# Sequence variants of a minibinder against a halobacterial UspA domain protein

The starting design was a 68-residue minibinder directed at a UspA domain protein from Halobacteria.

Target sequence: MYQVVVPIDTDEERAMRAVDYVMDLIAADGPVGDSDKLAVTIVNVFEEFTAVDEGSRVTSAELYDPDDLPTAVTVARDELEDAGIETEVVRCHGDPSDEIIEYADSVDADVLVVPTRKRSPVGKAVFGSVTQNMILGTNRPVAVV

Starting binder sequence: EPNAASDEETRFAMRQLRKTYPTSRVTLRLPAWFSEDVIREQLADVPFRIRRKPDGRIELVIDFRNRR

A model of the two together, with the target as the first chain:
Amino acid sequence: MYQVVVPIDTDEERAMRAVDYVMDLIAADGPVGDSDKLAVTIVNVFEEFTAVDEGSRVTSAELYDPDDLPTAVTVARDELEDAGIETEVVRCHGDPSDEIIEYADSVDADVLVVPTRKRSPVGKAVFGSVTQNMILGTNRPVAVV
Amino acid sequence: EPNAASDEETRFAMRQLRKTYPTSRVTLRLPAWFSEDVIREQLADVPFRIRRKPDGRIELVIDFRNRR
Repeated sequence: MYQVVVPIDTDEERAMRAVDYVMDLIAADGPVGDSDKLAVTIVNVFEEFTAVDEGSRVTSAELYDPDDLPTAVTVARDELEDAGIETEVVRCHGDPSDEIIEYADSVDADVLVVPTRKRSPVGKAVFGSVTQNMILGTNRPVAVV
Repeated sequence: EPNAASDEETRFAMRQLRKTYPTSRVTLRLPAWFSEDVIREQLADVPFRIRRKPDGRIELVIDFRNRR
């Protein structure tokens, strides 16, 4: 089973670029060639913060409704499942690069598919700090899309 | 970096806060990428104070007890 990890936040356009990359992997002329041979873990990660209510401290992990998924996540999951791809969604709170790498290691990921936020004015990809930290923090292949 | 994606993530966070603290006074320390414009938009109906710290993080105090 070819294991793909995809971080998805609230941005639908970035999510769909990651989905498009996965669809290319399972295409008949793609390197995997079959939806039955590939599994996806969508990692929905939020940077952790705390709130204080009348002296009681609560983390964002405790505050967020775990069943309330961003539309970008549900659309991506639905597209992948419609293509016959085994898909799991995990929610986590913490340092985004650390959490994503941890889940990639837990499923022995073959690739991390990371949609970048934007291109530079000359058309080169401009990496945010999370993407940069993932590239530097893992020996696993990273596909920046 | 404020942009359209950070606006949507800020809206998502504000929805979670309202669900959890419908009648409370809460103090938050938020990551720097939170959109101040969206925070102000989402909290137009309640008293709040917002301050961006020198390190870029946001201090936000919301009083959901006193709507309008």

The binder met the target mainly through its first helix and first strand. On the helix, F12 sat among target F46, Y64, D68, L69 and P70, while R15, Q16 and K19 faced an acidic target loop carrying D65 and D68. Binder L17 and T20 rested on target L63. The strand made a backbone hydrogen bond from binder T27 to target V52, and binder L28, L30, P31 and F34 gathered around target F49.

Nothing here was measured: the structures were predicted, and each outcome came from comparing the computed interfaces. Each candidate was made from the best design up to that point, called the parent sequence, and judged against it. All mutations were in the binder.

## 1. E8G

E8G came out ahead of the starting design in the prediction. Both the glutamate and the glycine at this first-helix position only grazed target T10, and elsewhere binder P31 stopped packing against target E47. These contacts did not explain the gain, although removing a negative charge near an acidic target loop may have helped. The mutation was carried forward.

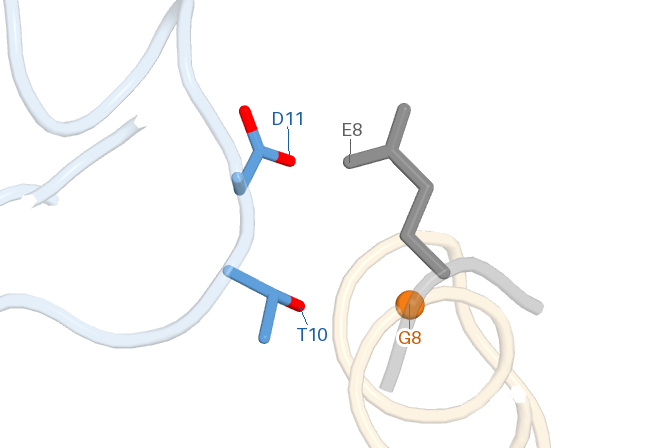
E8G beside target T10 and D11, with the old side chain in gray, the new residue in orange and target residues in blue. Here and below, any dashes link polar atoms that lie close in one sampled model; the description keeps to bonds found in a majority of the models.

## 2. K19T

With K19T, the candidate fell far behind in the prediction and was dropped. The lysine had reached from the first helix to lie against target D65 and form salt bridges with both D65 and D68. With threonine, the binder could not be placed with confidence. A short, neutral side chain probably could not serve this pair of carboxylates.

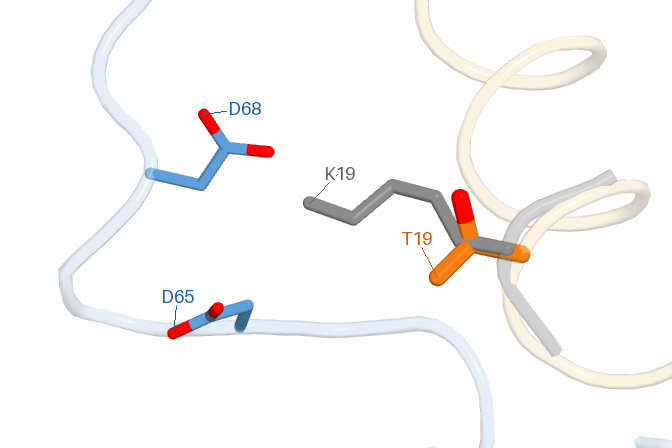
K19T shown with target D65 and D68.

## 3. R29D

The prediction put R29D, in the first strand, ahead of the parent sequence. The arginine had made a backbone-to-backbone hydrogen bond with target T50, whereas the aspartate in this model only brushed target F49 and T50. Binder K19 also lost its packing against target D65. The contacts gave no clear reason for the improvement. R29D joined E8G in the parent sequence.

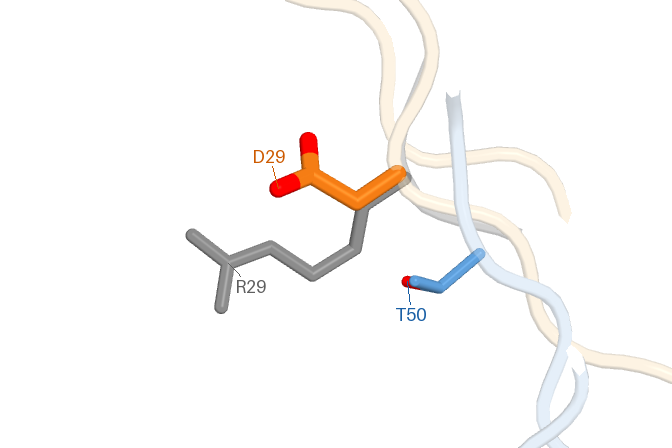
R29D next to target T50.

## 4. N3P

N3P came out far behind in the prediction and was not kept. In the loop before the first helix, the asparagine had hydrogen-bonded to target R117, and the proline variant gave no reliable binding arrangement. Proline lacks the side-chain amide and restricts the backbone, and either difference could have been responsible.

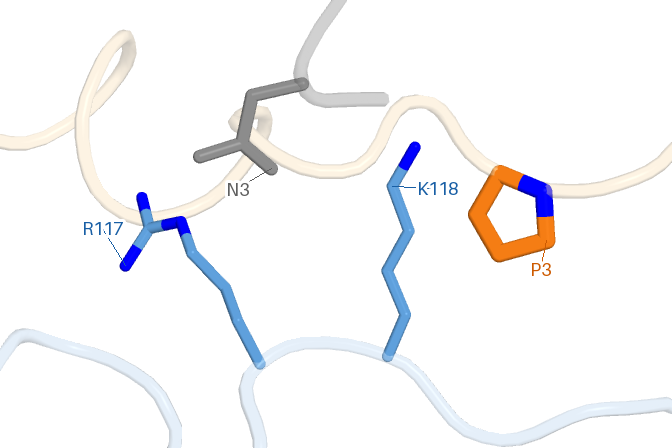
N3P laid onto the earlier design's pose, near target R117 and K118.

## 5. G8E

G8E, which restored the starting residue, landed behind the parent sequence in the prediction. Neither residue made more than glancing contact with target T10. Elsewhere, binder K19 regained its packing against target D65, while binder Y21 lost its packing against target A51. The result agreed with the first candidate in favoring glycine over glutamate, possibly for reasons of charge. Glycine stayed.

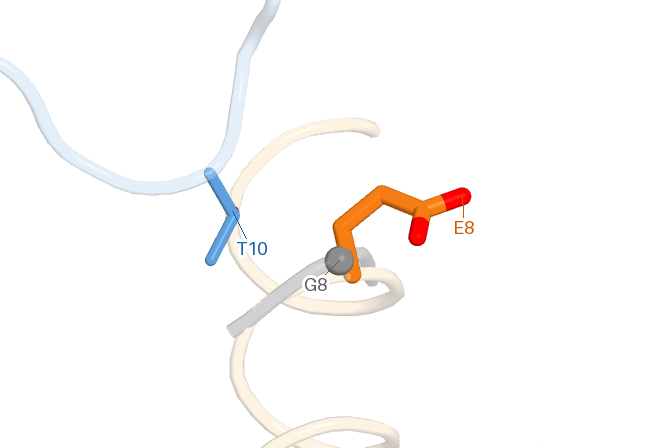
G8E beside target T10.

## 6. E9D

E9D finished about level with the parent sequence in the prediction. The first-helix glutamate had packed against target T10 and made a backbone hydrogen bond to it, while lying close to the like charge of target D9. The shorter aspartate kept all of this and added another hydrogen bond to T10 and packing against target F46. Binder K19 and P31 also gained packing, on target D65 and F49 respectively. The extra contacts brought no net advantage, and glutamate was retained.

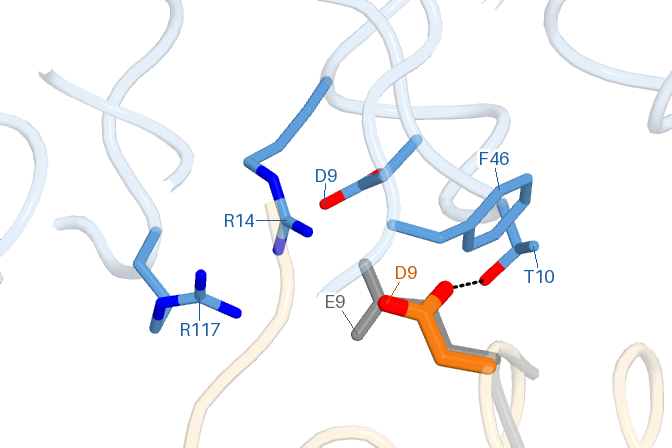
E9D in the binder, among target D9, T10, R14, F46 and R117.

## 7. W33S

W33S moved the design ahead in the prediction. In the loop after the first strand, tryptophan had both packed against and hydrogen-bonded to target E47, and serine kept a hydrogen bond with far less bulk. Binder E9 changed partners as well: it left target D9, gave up its backbone hydrogen bond to target T10, and bonded to the backbone of target E47, close to that residue's negative charge. The smaller residue may have let this edge of the interface settle more comfortably. W33S entered the parent sequence.

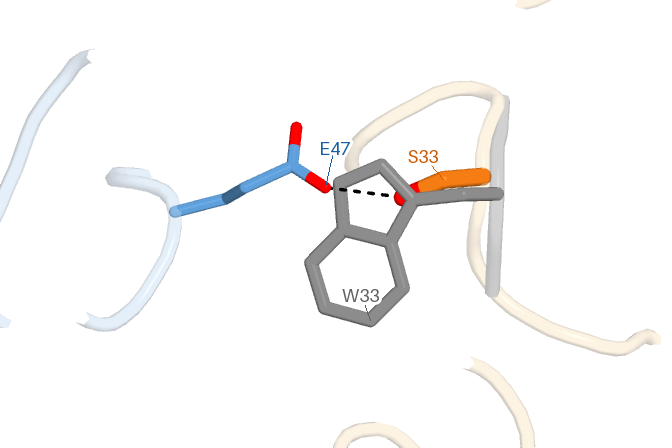
W33S shown with target E47.

## 8. L17V

The L17V candidate trailed far behind in the prediction. Leucine had packed from the first helix against target L63, and with valine the model found no convincing placement for the binder. Valine is also hydrophobic, but it is shorter and branches next to the backbone, so it may have both fallen short of L63 and weakened the helix. Leucine remained.

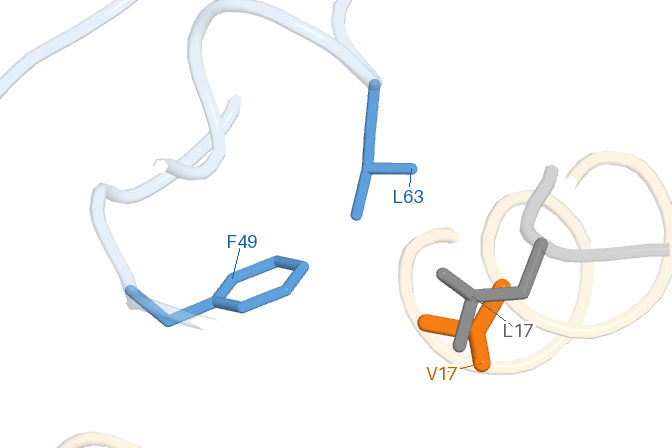
L17V with target F49 and L63.

## 9. F12A

F12A ended far behind the parent sequence in the prediction and was set aside. The phenylalanine ring had nestled among target F46, Y64, D68, L69 and P70, whereas alanine held no consistent contact. The binder shifted, its R15 lost the salt bridge to target D68, and its Q16 lost hydrogen bonds to D68 and the backbone of target D65. The ring appeared to anchor the helix and so hold its polar neighbors in position.

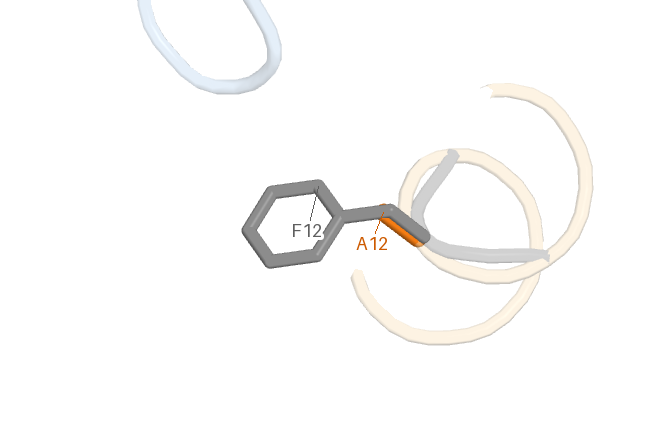
F12A, with the old binder laid onto the new pose and no target residue close enough to be drawn.

## 10. F12K

At the same position, F12K also came out far behind in the prediction. In place of the ring's extensive packing, there was no dependable model of the complex. Lysine is long and might in principle pair with target D68, but a flexible, charged chain was probably a poor match for this largely nonpolar site. The parent sequence kept phenylalanine.

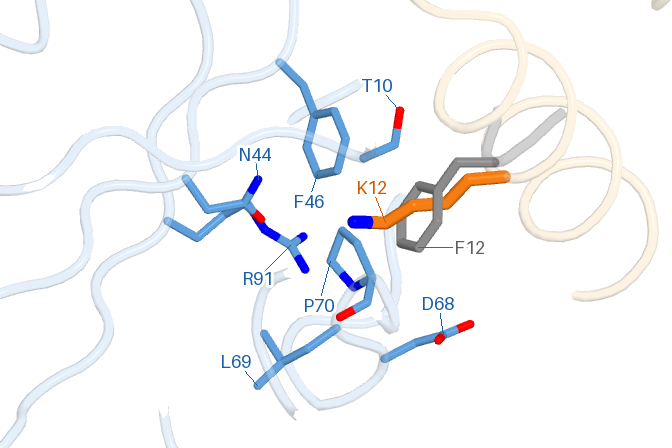
F12K laid onto the earlier design's pose, among target residues including F46, D68, L69, P70 and R91.

## 11. A5N

A5N left the prediction essentially unchanged. Near the start of the first helix, alanine had only skimmed target D9, T10 and R14. Asparagine hydrogen-bonded to target T10 and packed against target D11, while binder E1 picked up contacts with target P115 and G128. Exposed polar groups give up bonds to water when they pair, which may be why these additions counted for little. The mutation was not adopted.

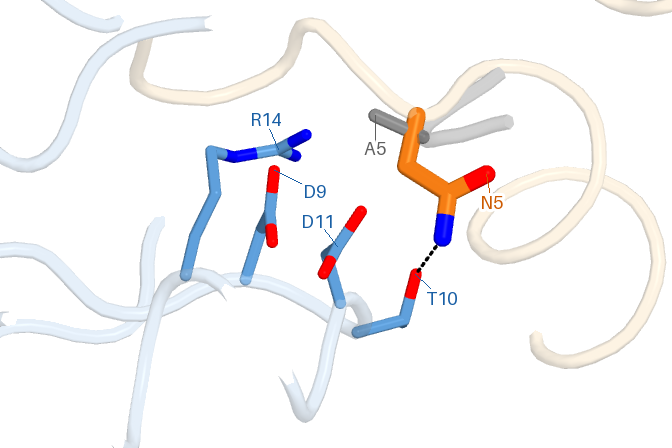
A5N near target D9, T10, D11 and R14.

## 12. D29Y

The prediction placed D29Y roughly even with the parent sequence, so aspartate stayed. In the parent's model, the aspartate now made the backbone-to-backbone hydrogen bond with target T50, and tyrosine preserved it, although binder V26 lost its packing against target A51. Since two very different side chains did about equally well, the earlier gain from R29D may have owed more to removing arginine than to adding a negative charge.

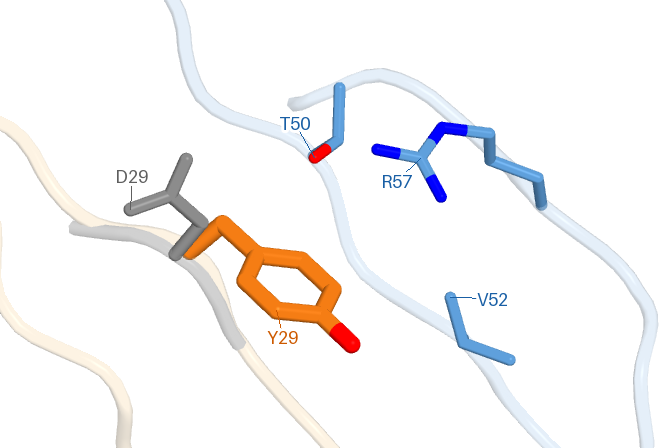
D29Y alongside target T50, V52 and R57.

## 13. R15H

R15H came out neither ahead nor behind in the prediction. The first-helix arginine had formed a salt bridge with target D68, and histidine replaced it with a hydrogen bond to the same residue. A polar partner seemed sufficient here, perhaps because binder K19 still supplied a positive charge nearby. Arginine was kept.

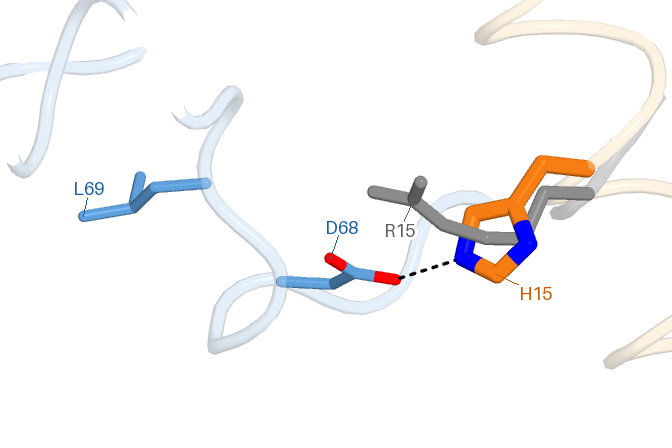
R15H shown with target D68 and L69.

## 14. A13I

A13I dropped the candidate far behind in the prediction, and it was discarded. Alanine had packed from the first helix against target F49, and isoleucine reached both F49 and target Y64. Binder Y21 gained packing against target L63, but binder E9 left target E47, losing its hydrogen bond there, and binder K19 no longer packed against target D65. The larger, branched side chain probably crowded a close-fitting spot and disturbed the seating of the helix.

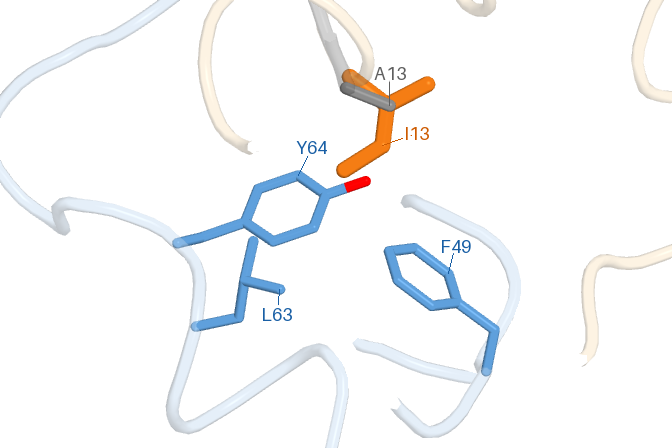
A13I among target F49, L63 and Y64.

## 15. L30K

For L30K, the predicted result was far behind the parent sequence. The first-strand leucine had belonged to the nonpolar cluster around target F49, and with lysine the binder's position became uncertain. Burying a charge in that cluster would be costly, which likely accounted for the loss. Leucine was retained.

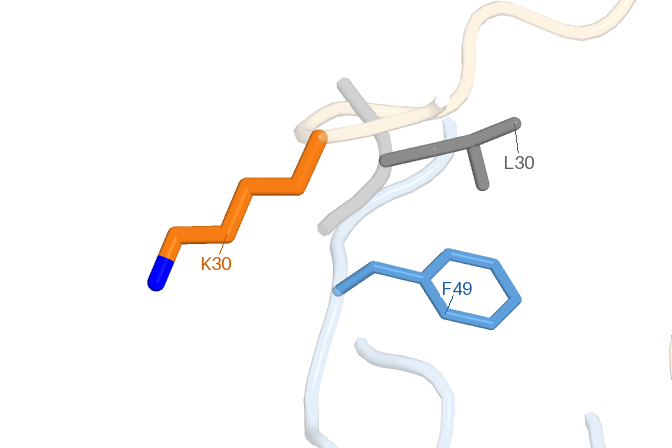
L30K laid onto the earlier design's pose, beside target F49.

## 16. K19G

K19G finished far behind in the prediction and was not carried forward. It removed the side chain that packed against target D65 and formed salt bridges with D65 and D68, and no trustworthy arrangement emerged. Glycine can loosen a helix, but threonine had fared similarly, so the missing long, positively charged side chain was the simplest shared explanation.

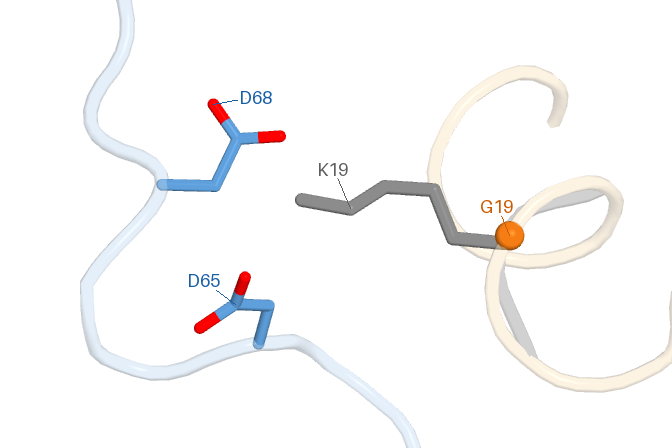
K19G laid onto the earlier design's pose, with target D65 and D68.

## The final design

The best design was the seventh candidate, which carried E8G, R29D and W33S. It came out far ahead of the starting design in the prediction, and its interface was modelled with confidence.

Final binder sequence: EPNAASDGETRFAMRQLRKTYPTSRVTLDLPASFSEDVIREQLADVPFRIRRKPDGRIELVIDFRNRR

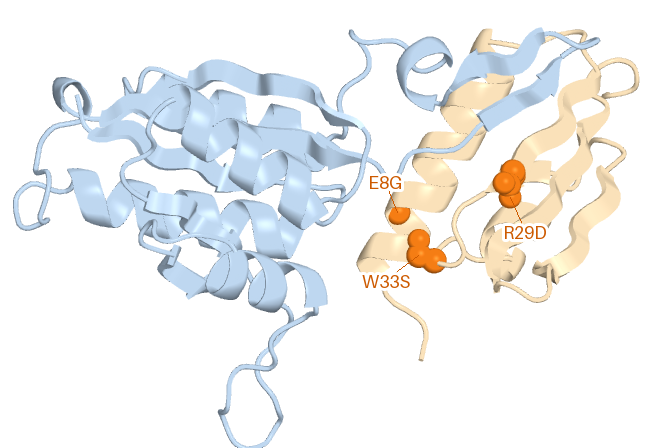
The whole final complex, with the target in pale blue, the binder in pale orange and the changes E8G, R29D and W33S as orange spheres.

## What this target wants from a binder

The predictions favored a helix with closely fitted nonpolar side chains: phenylalanine at binder position 12 for the site lined by target F46, Y64, L69 and P70, a small alanine at 13 against target F49, and leucine at 17 against target L63. They also favored lysine at 19 to bridge target D65 and D68, with either arginine or histidine acceptable at 15. Binder Q16 hydrogen-bonded to the same acidic loop but was never varied.

Beside the helix, the modelled binder strand paired its backbone with target T50 and V52, while binder L28, L30, P31 and F34 covered target F49. Of those four, only position 30 was tested, and leucine was strongly preferred to lysine. The predicted gains came at the margins of these patches, from glycine rather than glutamate at 8, serine rather than tryptophan at 33, and aspartate rather than arginine at 29, where tyrosine served about as well as aspartate.

The changes the predictions most disfavored were losing the ring at binder position 12, adding bulk at 13, shortening the side chain at 17, removing the lysine at 19, putting a positive charge at 30, and replacing the asparagine at 3 with proline. Additional contacts alone did not reliably improve predicted binding.